Substitutions in a minibinder against MoaF

The target is the bacterial protein MoaF, with this sequence: MPSRGRCRAFTDALIGMRNQYTYSPTERYEHIYLNDNFYAWQCLDGVEKGLADVDRCHYVQVAEDLYFFVWREKIIPTLGVILIDLQQMRTDGKIMGYQGSDFGALSNFPVGASAKILNVTRHQE

The starting binder is an 81-residue minibinder: HKELVKELFKIVDASADEYLKDFKSKEKVEEVKDMIKMLVNILARLAGDEEKLKEAMQEVMNYILVWAKDFYKDDGGEPSN

Co-folded model of the target and the binder:
Amino acid sequence: MPSRGRCRAFTDALIGMRNQYTYSPTERYEHIYLNDNFYAWQCLDGVEKGLADVDRCHYVQVAEDLYFFVWREKIIPTLGVILIDLQQMRTDGKIMGYQGSDFGALSNFPVGASAKILNVTRHQE
Amino acid sequence: HKELVKELFKIVDASADEYLKDFKSKEKVEEVKDMIKMLVNILARLAGDEEKLKEAMQEVMNYILVWAKDFYKDDGGEPSN
């Protein structure tokens, strides 16, 4: 039996969702939450337009419809965490990593977006 | 919730200082703390069961610390992957 603290915070509530996150008029991403360890993303508009990847992540339920989502990107090495607020349909959080391909420079940015659930895929039994 | 923030800030400082004590860069340790403390401030604006919020924050903090240590490495923050 898993430890109480470790198991109780995990959630699968986001798995199967395809969400669009709009950060600005020119910066927009999609996330697809695949399973408890991975999500897919693509940049729909902005500097990374056309890039996509599948990256490691973790989900933590904070309250009903409120989830911390933690991830680690490979294309531009980034560690990120957001609160996905499905009550207000917004995200808020922060990323840390290198500034583009310059591994000698650090980046540390607050991030926030309006959210839209595009669809939800459910697995058949 | 003001008292929860104070408690969590102390936990963040102690946990990050201990877990990342071998980091050569104090700047990176402070960046990690800043990320976690910002999440504590976000959490403090939420309604809900304080114990459940604390558990969620501690789990997120533990993930961030593990990934940050692997991500930044103690010699200057080069990714490990």
């Amino acid at each position: 039996m898993p430890s109480r603290g470790r198991c109780r915070a995990f959630t699968d509530a986001l798995i199967g969702m395809r969400n669009q996150y709009t950060y600005s008029p020119t910066e927009r991403y999609e996330h697809i939450y695949l399973n408890d360890n991975f999500y897919a993303w693509q940049c729909l508009d902005g500097v990374e337009k056309g890039l996509a990847d599948v990256d490691r992540c973790h989900y933590v339920q904070v309250a009903e419809d409120l989830y911390f989502f933690v991830w680690r990107e490979k294309i531009i090495p980034t560690l990120g965490v957001i609160l996905i607020d499905l009550q207000q349909m917004r995200t808020d959080g922060k990323i840390m990593g290198y500034q583009g391909s310059d591994f000698g420079a650090l980046s540390n940015f607050p991030v926030g977006a309006s959210a839209k659930i595009l669809n939800v895929t459910r697995h058949q039994e | 919730h003001k008292e929860l923030v104070k408690e969590l800030f102390k936990i963040v400082d102690a946990s990050a200082d201990e877990y990342l004590k071998d980091f050569k860069s104090k700047e990176k340790v402070e960046e990690v703390k800043d990320m976690i403390k910002m999440l504590v401030n976000i959490l403090a604006r939420l309604a809900g069961d304080e114990e459940k919020l604390k558990e969620a924050m501690q789990e997120v903090m533990n993930y961030i610390l593990v990934w940050a240590k692997d991500f930044y490495k103690d010699d200057g923050g080069e990714p490990s992957n």

All structures and binding changes here are a model's predictions, not measurements.

What does Met38Ser do in the binder's second helix? It gives a predicted gain. Methionine lies against Gly93 and Lys94 on a target strand, while the smaller serine touches only Lys94. The binder shifts, bringing its Leu39 to target Lys94 and its Val60 to target Val70 and Val81, although some other contacts are lost. A short side chain may let the helices settle more comfortably on the target. This candidate becomes the parent.

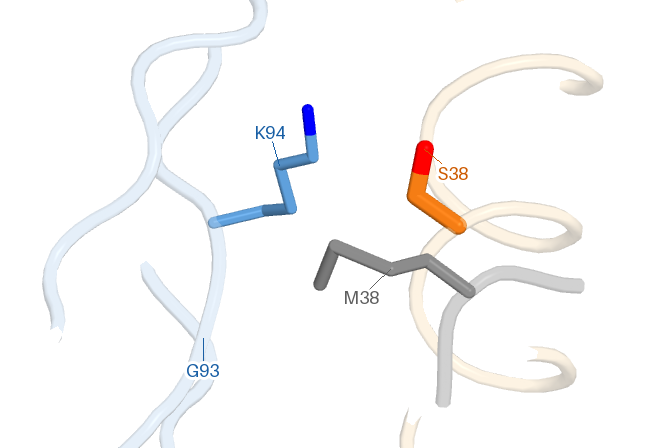
Met38Ser beside target Gly93 and Lys94, with the old side chain gray, the new one orange and target residues blue. The close-ups each come from a single predicted structure, whose polar contacts are dashed; the text counts only contacts that most of the models share.

How does Glu59Asp, in the third helix, compare with that parent? It is predicted to bind worse. Both acids hydrogen-bond to target His58 and touch target Val60, so the contacts do not explain the loss. Aspartate is one carbon shorter and may cover the valine less well. The parent keeps Glu59.

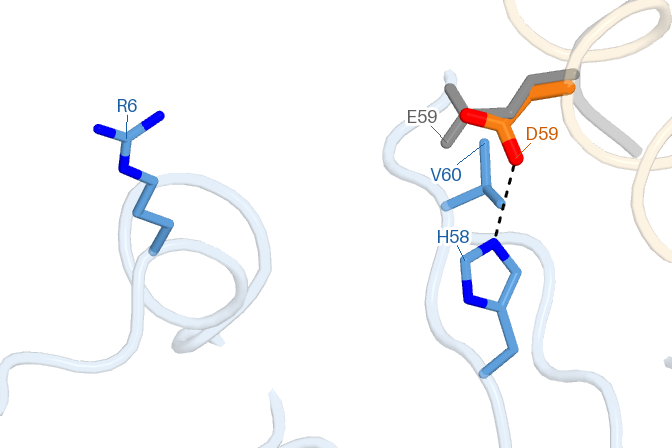
Glu59Asp with target Arg6, His58 and Val60.

What happens with Ala47Ile, in the loop after the second helix? Predicted affinity rises. Alanine has no steady contact with the target, whereas isoleucine reaches target Ala63 and Leu66. The pose also adjusts, and binder Ser38 and Tyr63 gain hydrogen bonds to target Lys94 and His58, respectively. The larger side chain probably helps by covering a nonpolar patch beyond alanine's reach. Ile47 joins Ser38 in the parent.

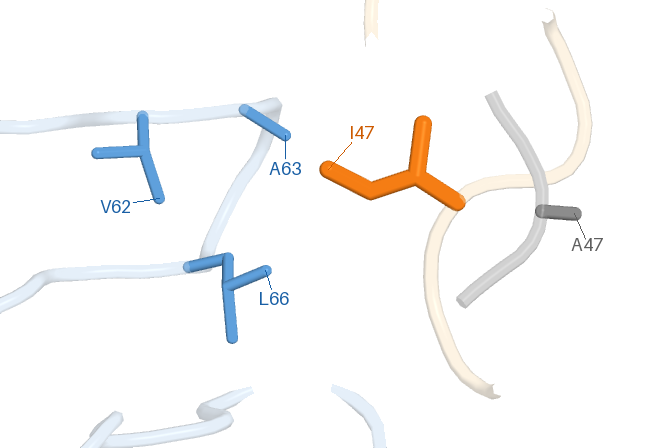
Ala47Ile with target Val62, Ala63 and Leu66.

What is the effect of Leu43Tyr in the second helix? The result is a large predicted loss. Leucine rests on target Leu83. Tyrosine also reaches target Phe68 and Asp92, and hydrogen-bonds to the backbone of Leu83 and Asp92. But the binder moves, separating its Ile42 from target Leu83 and its Leu46 from target Leu66. The ring seems too bulky here, making its own contacts at its neighbors' expense. Leu43 stays.

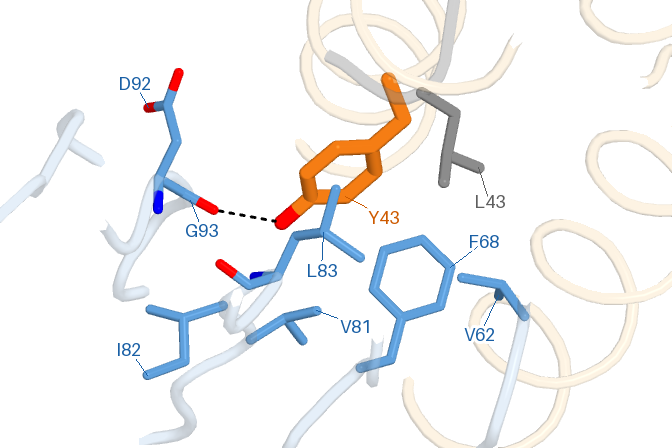
Leu43Tyr among target residues including Phe68, Leu83 and Asp92.

How does Asp75Tyr fare, near the end of the third helix? It is predicted to stabilize the complex. The aspartate has no lasting partner, but tyrosine lies against target Pro77 and uses its backbone to hydrogen-bond to target Tyr98. Elsewhere, binder Asp34 gains a salt bridge to target Lys94 and a hydrogen bond to target Asn108. Aromatic rings pair well with proline, which may account for part of the gain. The parent now carries Ser38, Ile47 and Tyr75.

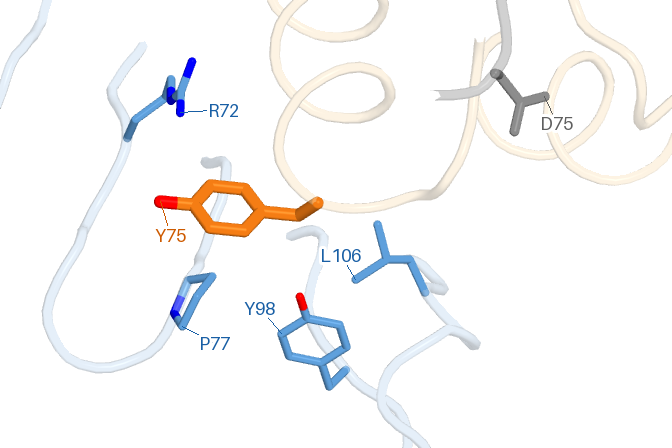
Asp75Tyr with target Arg72, Pro77, Tyr98 and Leu106, the old binder superimposed on the new pose.

What does Asp34His, in the second helix, do to this parent? Predicted binding stays about the same. Aspartate's salt bridge to target Lys94 and hydrogen bond to target Asn108 give way to a hydrogen bond between histidine and Lys94. A polar partner for the lysine appears sufficient, even without a negative charge. The substitution is not kept.

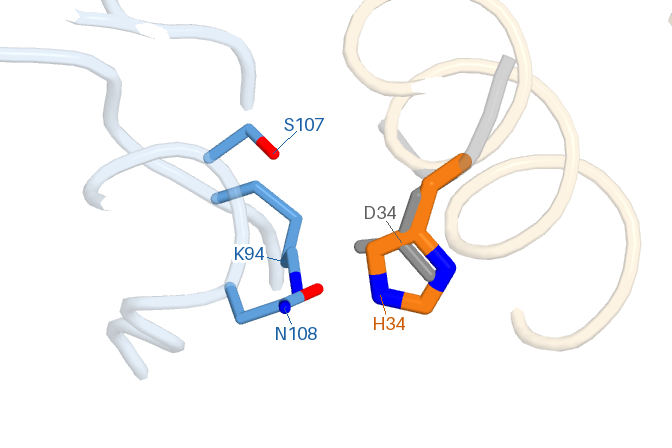
Asp34His with target Lys94, Ser107 and Asn108.

What if Ser38Gly removes that second-helix side chain altogether? The predicted effect is neutral. Serine sits against target Lys94 and glycine only grazes it, while binder Met35 and Leu39 pick up contacts nearby. This suggests that the earlier gain came from shedding methionine's bulk more than from adding serine's hydroxyl. The parent retains Ser38.

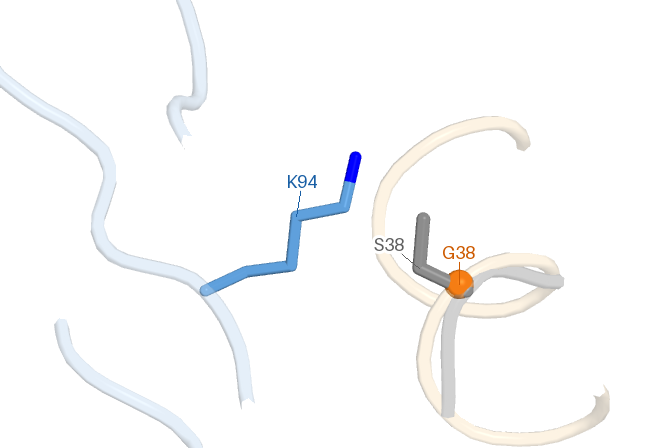
Ser38Gly beside target Lys94.

How does the third helix respond to Tyr72Phe? Predicted affinity hardly moves. Both rings touch target Met96 and Leu106, and phenylalanine also meets target Tyr98, while neighboring binder Phe71 loses some contacts. The ring seems able to do this position's work without the hydroxyl. Tyr72 remains.

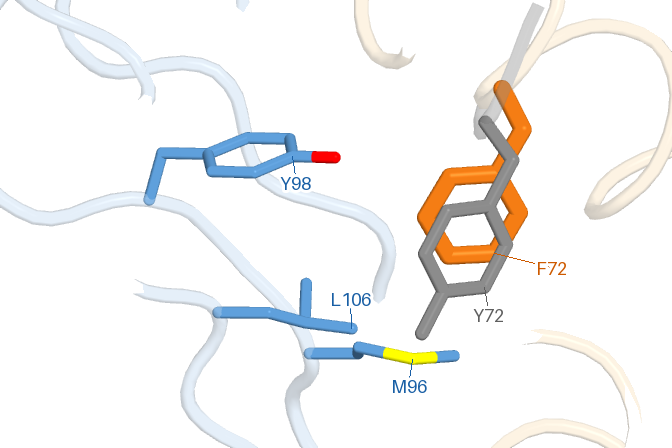
Tyr72Phe with target Met96, Tyr98 and Leu106.

What about Leu43Ile, back in the second helix? This candidate is predicted to bind about as well as the parent. Isoleucine meets target Leu83 as leucine does, and the other contacts are undisturbed. Set beside the tyrosine result, this suggests that size matters more here than where the side chain branches. The parent is unchanged.

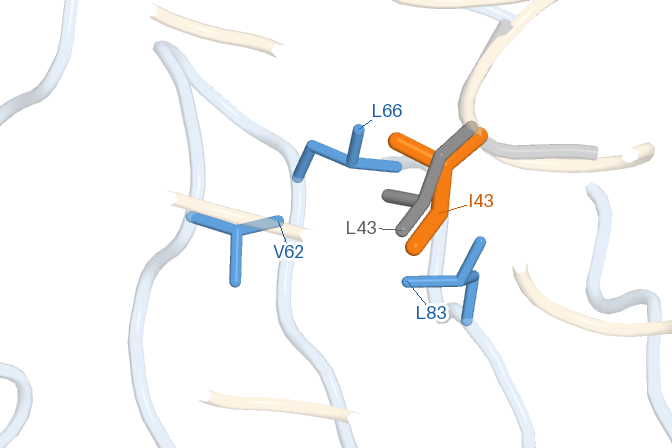
Leu43Ile with target Val62, Leu66 and Leu83.

What follows from Ile42Val, one position earlier in that helix? There is no clear predicted gain or loss. Valine is smaller by one carbon but keeps isoleucine's contacts with target Leu83 and Asp92, so the extra carbon apparently adds little. Ile42 stays in the parent.

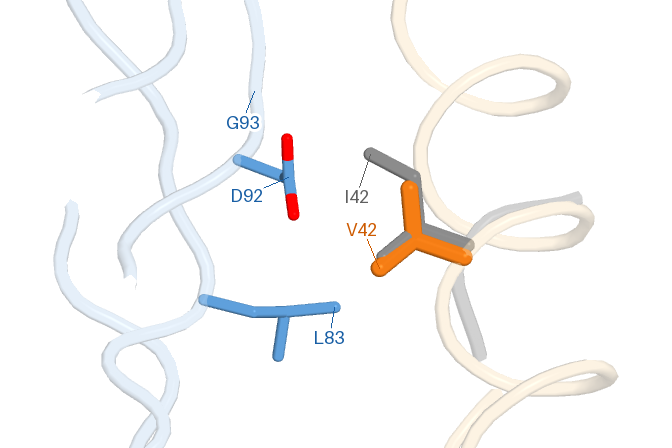
Ile42Val with target Leu83, Asp92 and Gly93.

How does Tyr63Val, in the middle of the third helix, turn out? Predicted binding is essentially unchanged. Tyrosine hydrogen-bonds to target His58 and lies across target His58, Val60 and Phe68. Valine gives up the hydrogen bond and the Val60 contact but adds target Val70, and binder Leu39 now reaches target Phe68. The new nonpolar contacts may offset what is lost. The parent keeps its tyrosine.

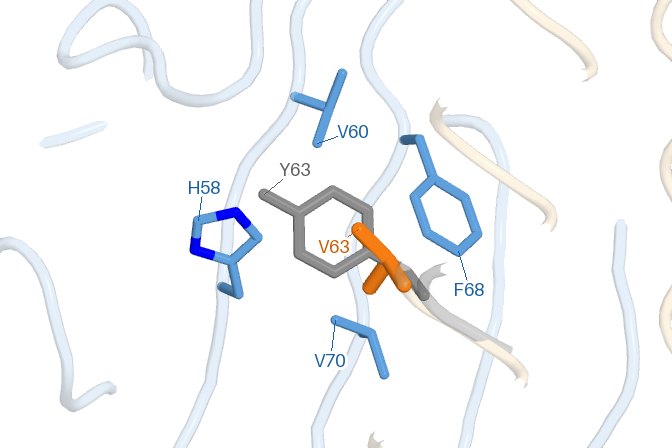
Tyr63Val with target His58, Val60, Phe68 and Val70.

And Ile64Tyr, at the next position? It is predicted to destabilize the complex. Isoleucine sits against target Phe68 and Val81, while tyrosine keeps Val81 and trades Phe68 for target Leu79. On the second helix, binder Glu31 and Asp34 lose hydrogen bonds to target Asn108, and Asp34 loses its salt bridge to target Lys94. A long ring with a polar tip may fit this nonpolar spot poorly enough to disturb the adjacent helix. Ile64 is retained.

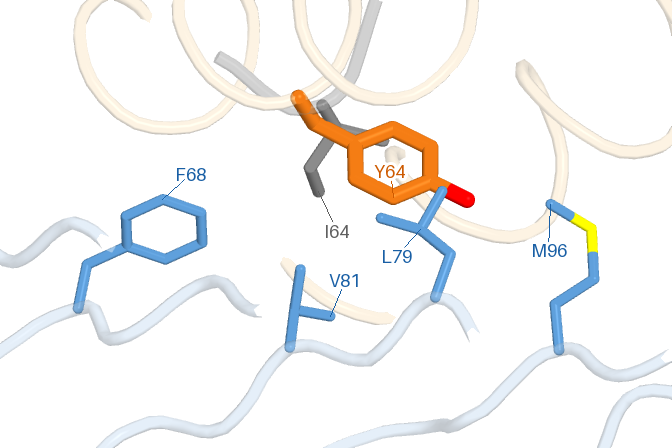
Ile64Tyr with target Phe68, Leu79, Val81 and Met96.

What does Asp74Ala do, late in the third helix? It leaves predicted affinity about level. Aspartate forms a salt bridge with target Arg72, which alanine scarcely reaches. Charged groups give up favorable interactions with water when they pair, so this bridge may bring little net benefit. The substitution is not carried forward.

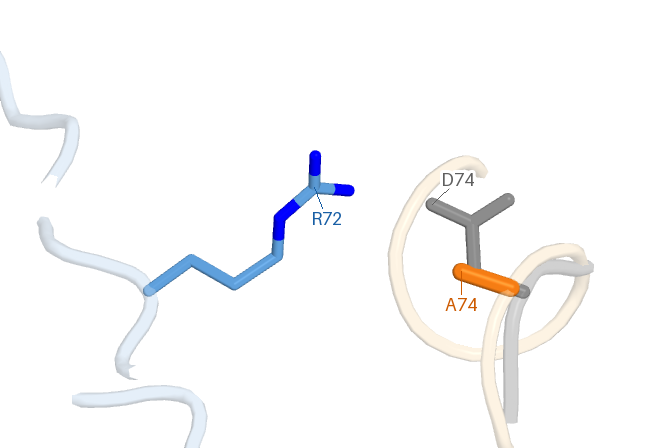
Asp74Ala beside target Arg72.

What comes of Met35Trp in the second helix? Predicted affinity falls. Methionine fits against target Val81, Lys94 and Met96. Tryptophan keeps these, spreads to target Leu79, Gly80 and Ile95, and hydrogen-bonds to target Asn108. However, binder Glu31 and Asp34 lose hydrogen bonds to that same asparagine. The rigid ring may crowd a site that flexible methionine fills more easily, so touching more of the target need not mean a better fit. Met35 stays.

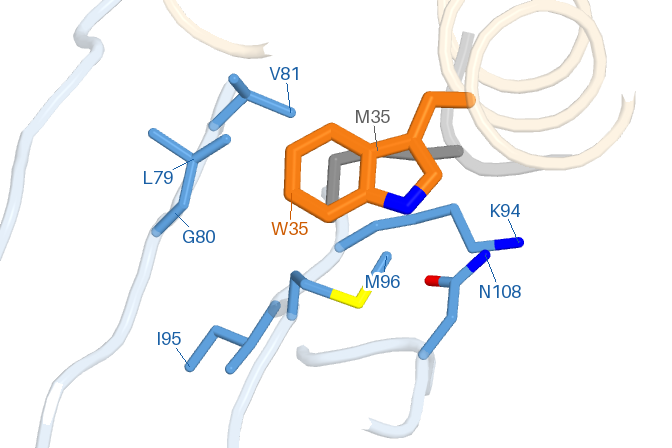
Met35Trp among target residues including Val81, Lys94, Met96 and Asn108.

How does Phe71Glu, in the third helix, compare with the parent? It is predicted to bind far worse. Phenylalanine nestles among target Arg72, Pro77, Thr78, Leu79, Met96 and Leu106. Glutamate replaces all of that with a salt bridge to Arg72. The binder also shifts, and its Asp34 loses its links to target Lys94 and Asn108. The ring probably anchors the binder in a largely nonpolar pocket, where a charge pair is a poor replacement. The parent keeps Phe71.

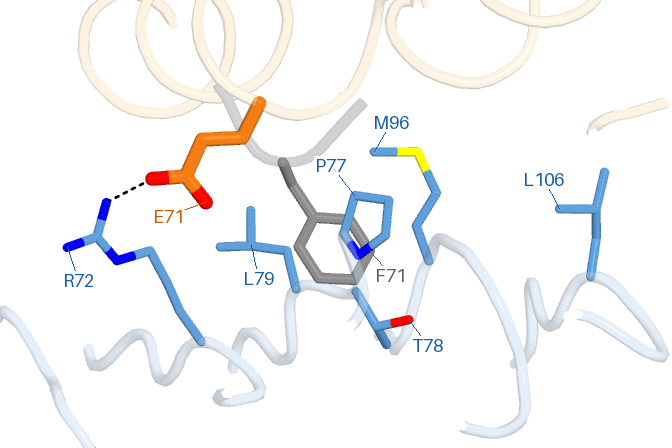
Phe71Glu with target Arg72, Pro77, Thr78, Leu79, Met96 and Leu106.

What is the result of Glu31His, early in the second helix? The predicted effect is negligible. Glutamate touches target Ser107 and forms hydrogen bonds with target Asn108. Histidine lacks those bonds but lies along target Leu106, Ser107 and Asn108, and binder Glu27 and Lys28 also come against Leu106. Surface contact appears able to stand in for hydrogen bonding here. Glu31 remains.

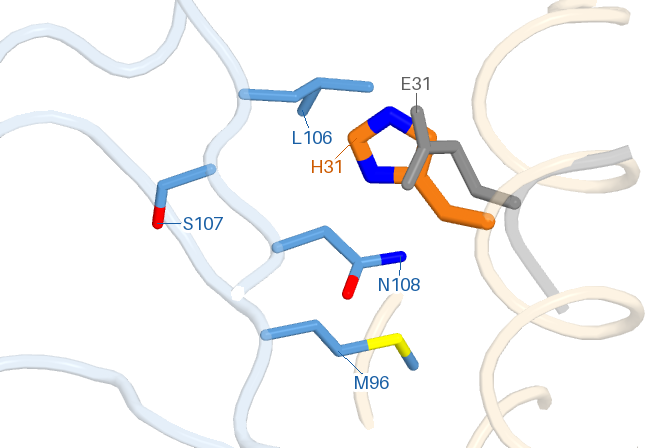
Glu31His with target Met96, Leu106, Ser107 and Asn108.

What does Asp49Glu do in the loop between the second and third helices? The complex is predicted to be about as stable as before. Neither acid holds a consistent contact with the target, so the extra length presumably has little to act on. The parent stays as it is.

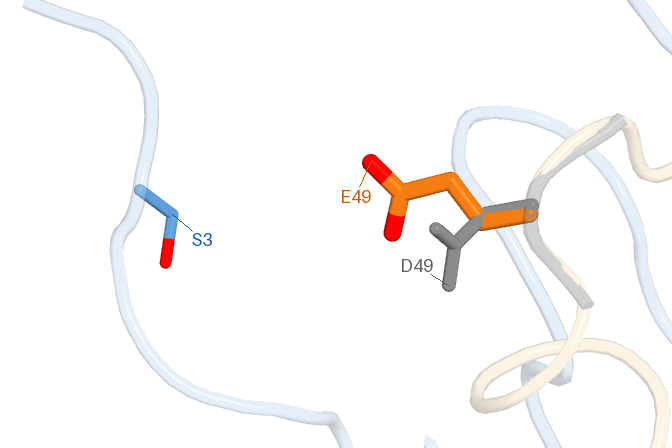
Asp49Glu with target Ser3.

How does Glu59Leu fare in the third helix? Predicted binding holds steady. In this parent, glutamate simply rests on target Val60, and leucine does the same. The charge therefore seems dispensable. Aspartate's predicted loss, in an earlier parent, may reflect its having less nonpolar surface to offer than either of these. Glu59 is kept.

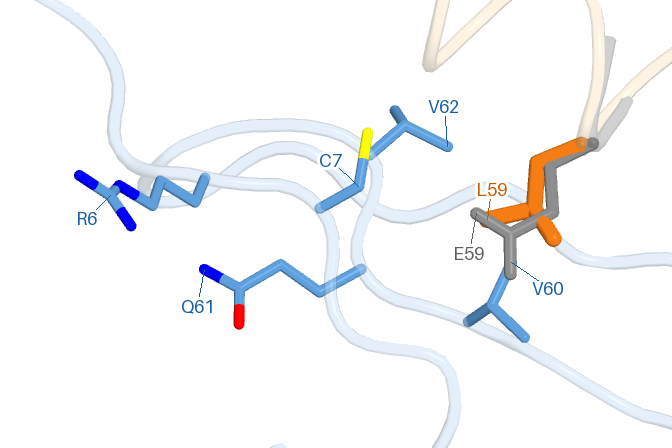
Glu59Leu with target Arg6, Cys7, Val60, Gln61 and Val62.

What happens with Gly76Trp, at the end of the third helix? Predicted affinity is much the same. Glycine only brushes target Leu106, whereas tryptophan lies against target Tyr98, Phe103, Gly104 and Leu106. Binder Phe71 loses touch with target Arg72, but the contacts do not clearly explain why the added surface brings no gain. Gly76 stays.

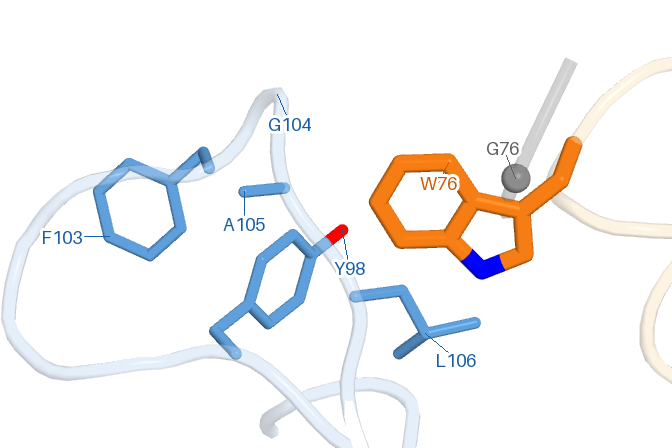
Gly76Trp with target Tyr98, Phe103, Gly104, Ala105 and Leu106.

The best candidate overall combines Met38Ser, Ala47Ile and Asp75Tyr. It is predicted to bind far better than the starting binder, and its interface is modelled with confidence.

Its sequence is: HKELVKELFKIVDASADEYLKDFKSKEKVEEVKDMIKSLVNILARLIGDEEKLKEAMQEVMNYILVWAKDFYKDYGGEPSN

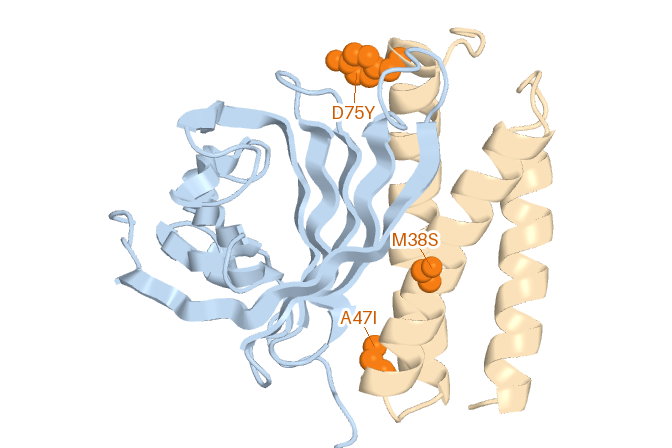
The whole final complex, with the target pale blue, the binder pale orange and the side chains that differ from the start as orange spheres.

Against MoaF, the predictions favor a binder that lays two helices across the target's strands with well-fitted nonpolar side chains. Binder Phe71 appears to be an anchor, with its aromatic ring among target Pro77, Leu79, Met96 and Leu106. Binder Trp67 also makes broad contact, and binder Arg45 pairs with target Asp92, though neither is tested by substitution. Over target Phe68, Val81, Leu83 and Met96, medium-sized nonpolar binder residues are preferred: methionine at 35, leucine or isoleucine at 43, and isoleucine at 64. The predictions also favor a small residue at binder position 38, facing target Lys94, an isoleucine at 47 to reach target Ala63 and Leu66, and a tyrosine at 75 against target Pro77.

The polar contacts of binder positions 31, 34, 63 and 74 can each be altered with little predicted effect. What the predictions disfavor is a large aromatic ring at binder position 35, 43 or 64, the short aspartate at 59, and an acid in place of the ring at 71.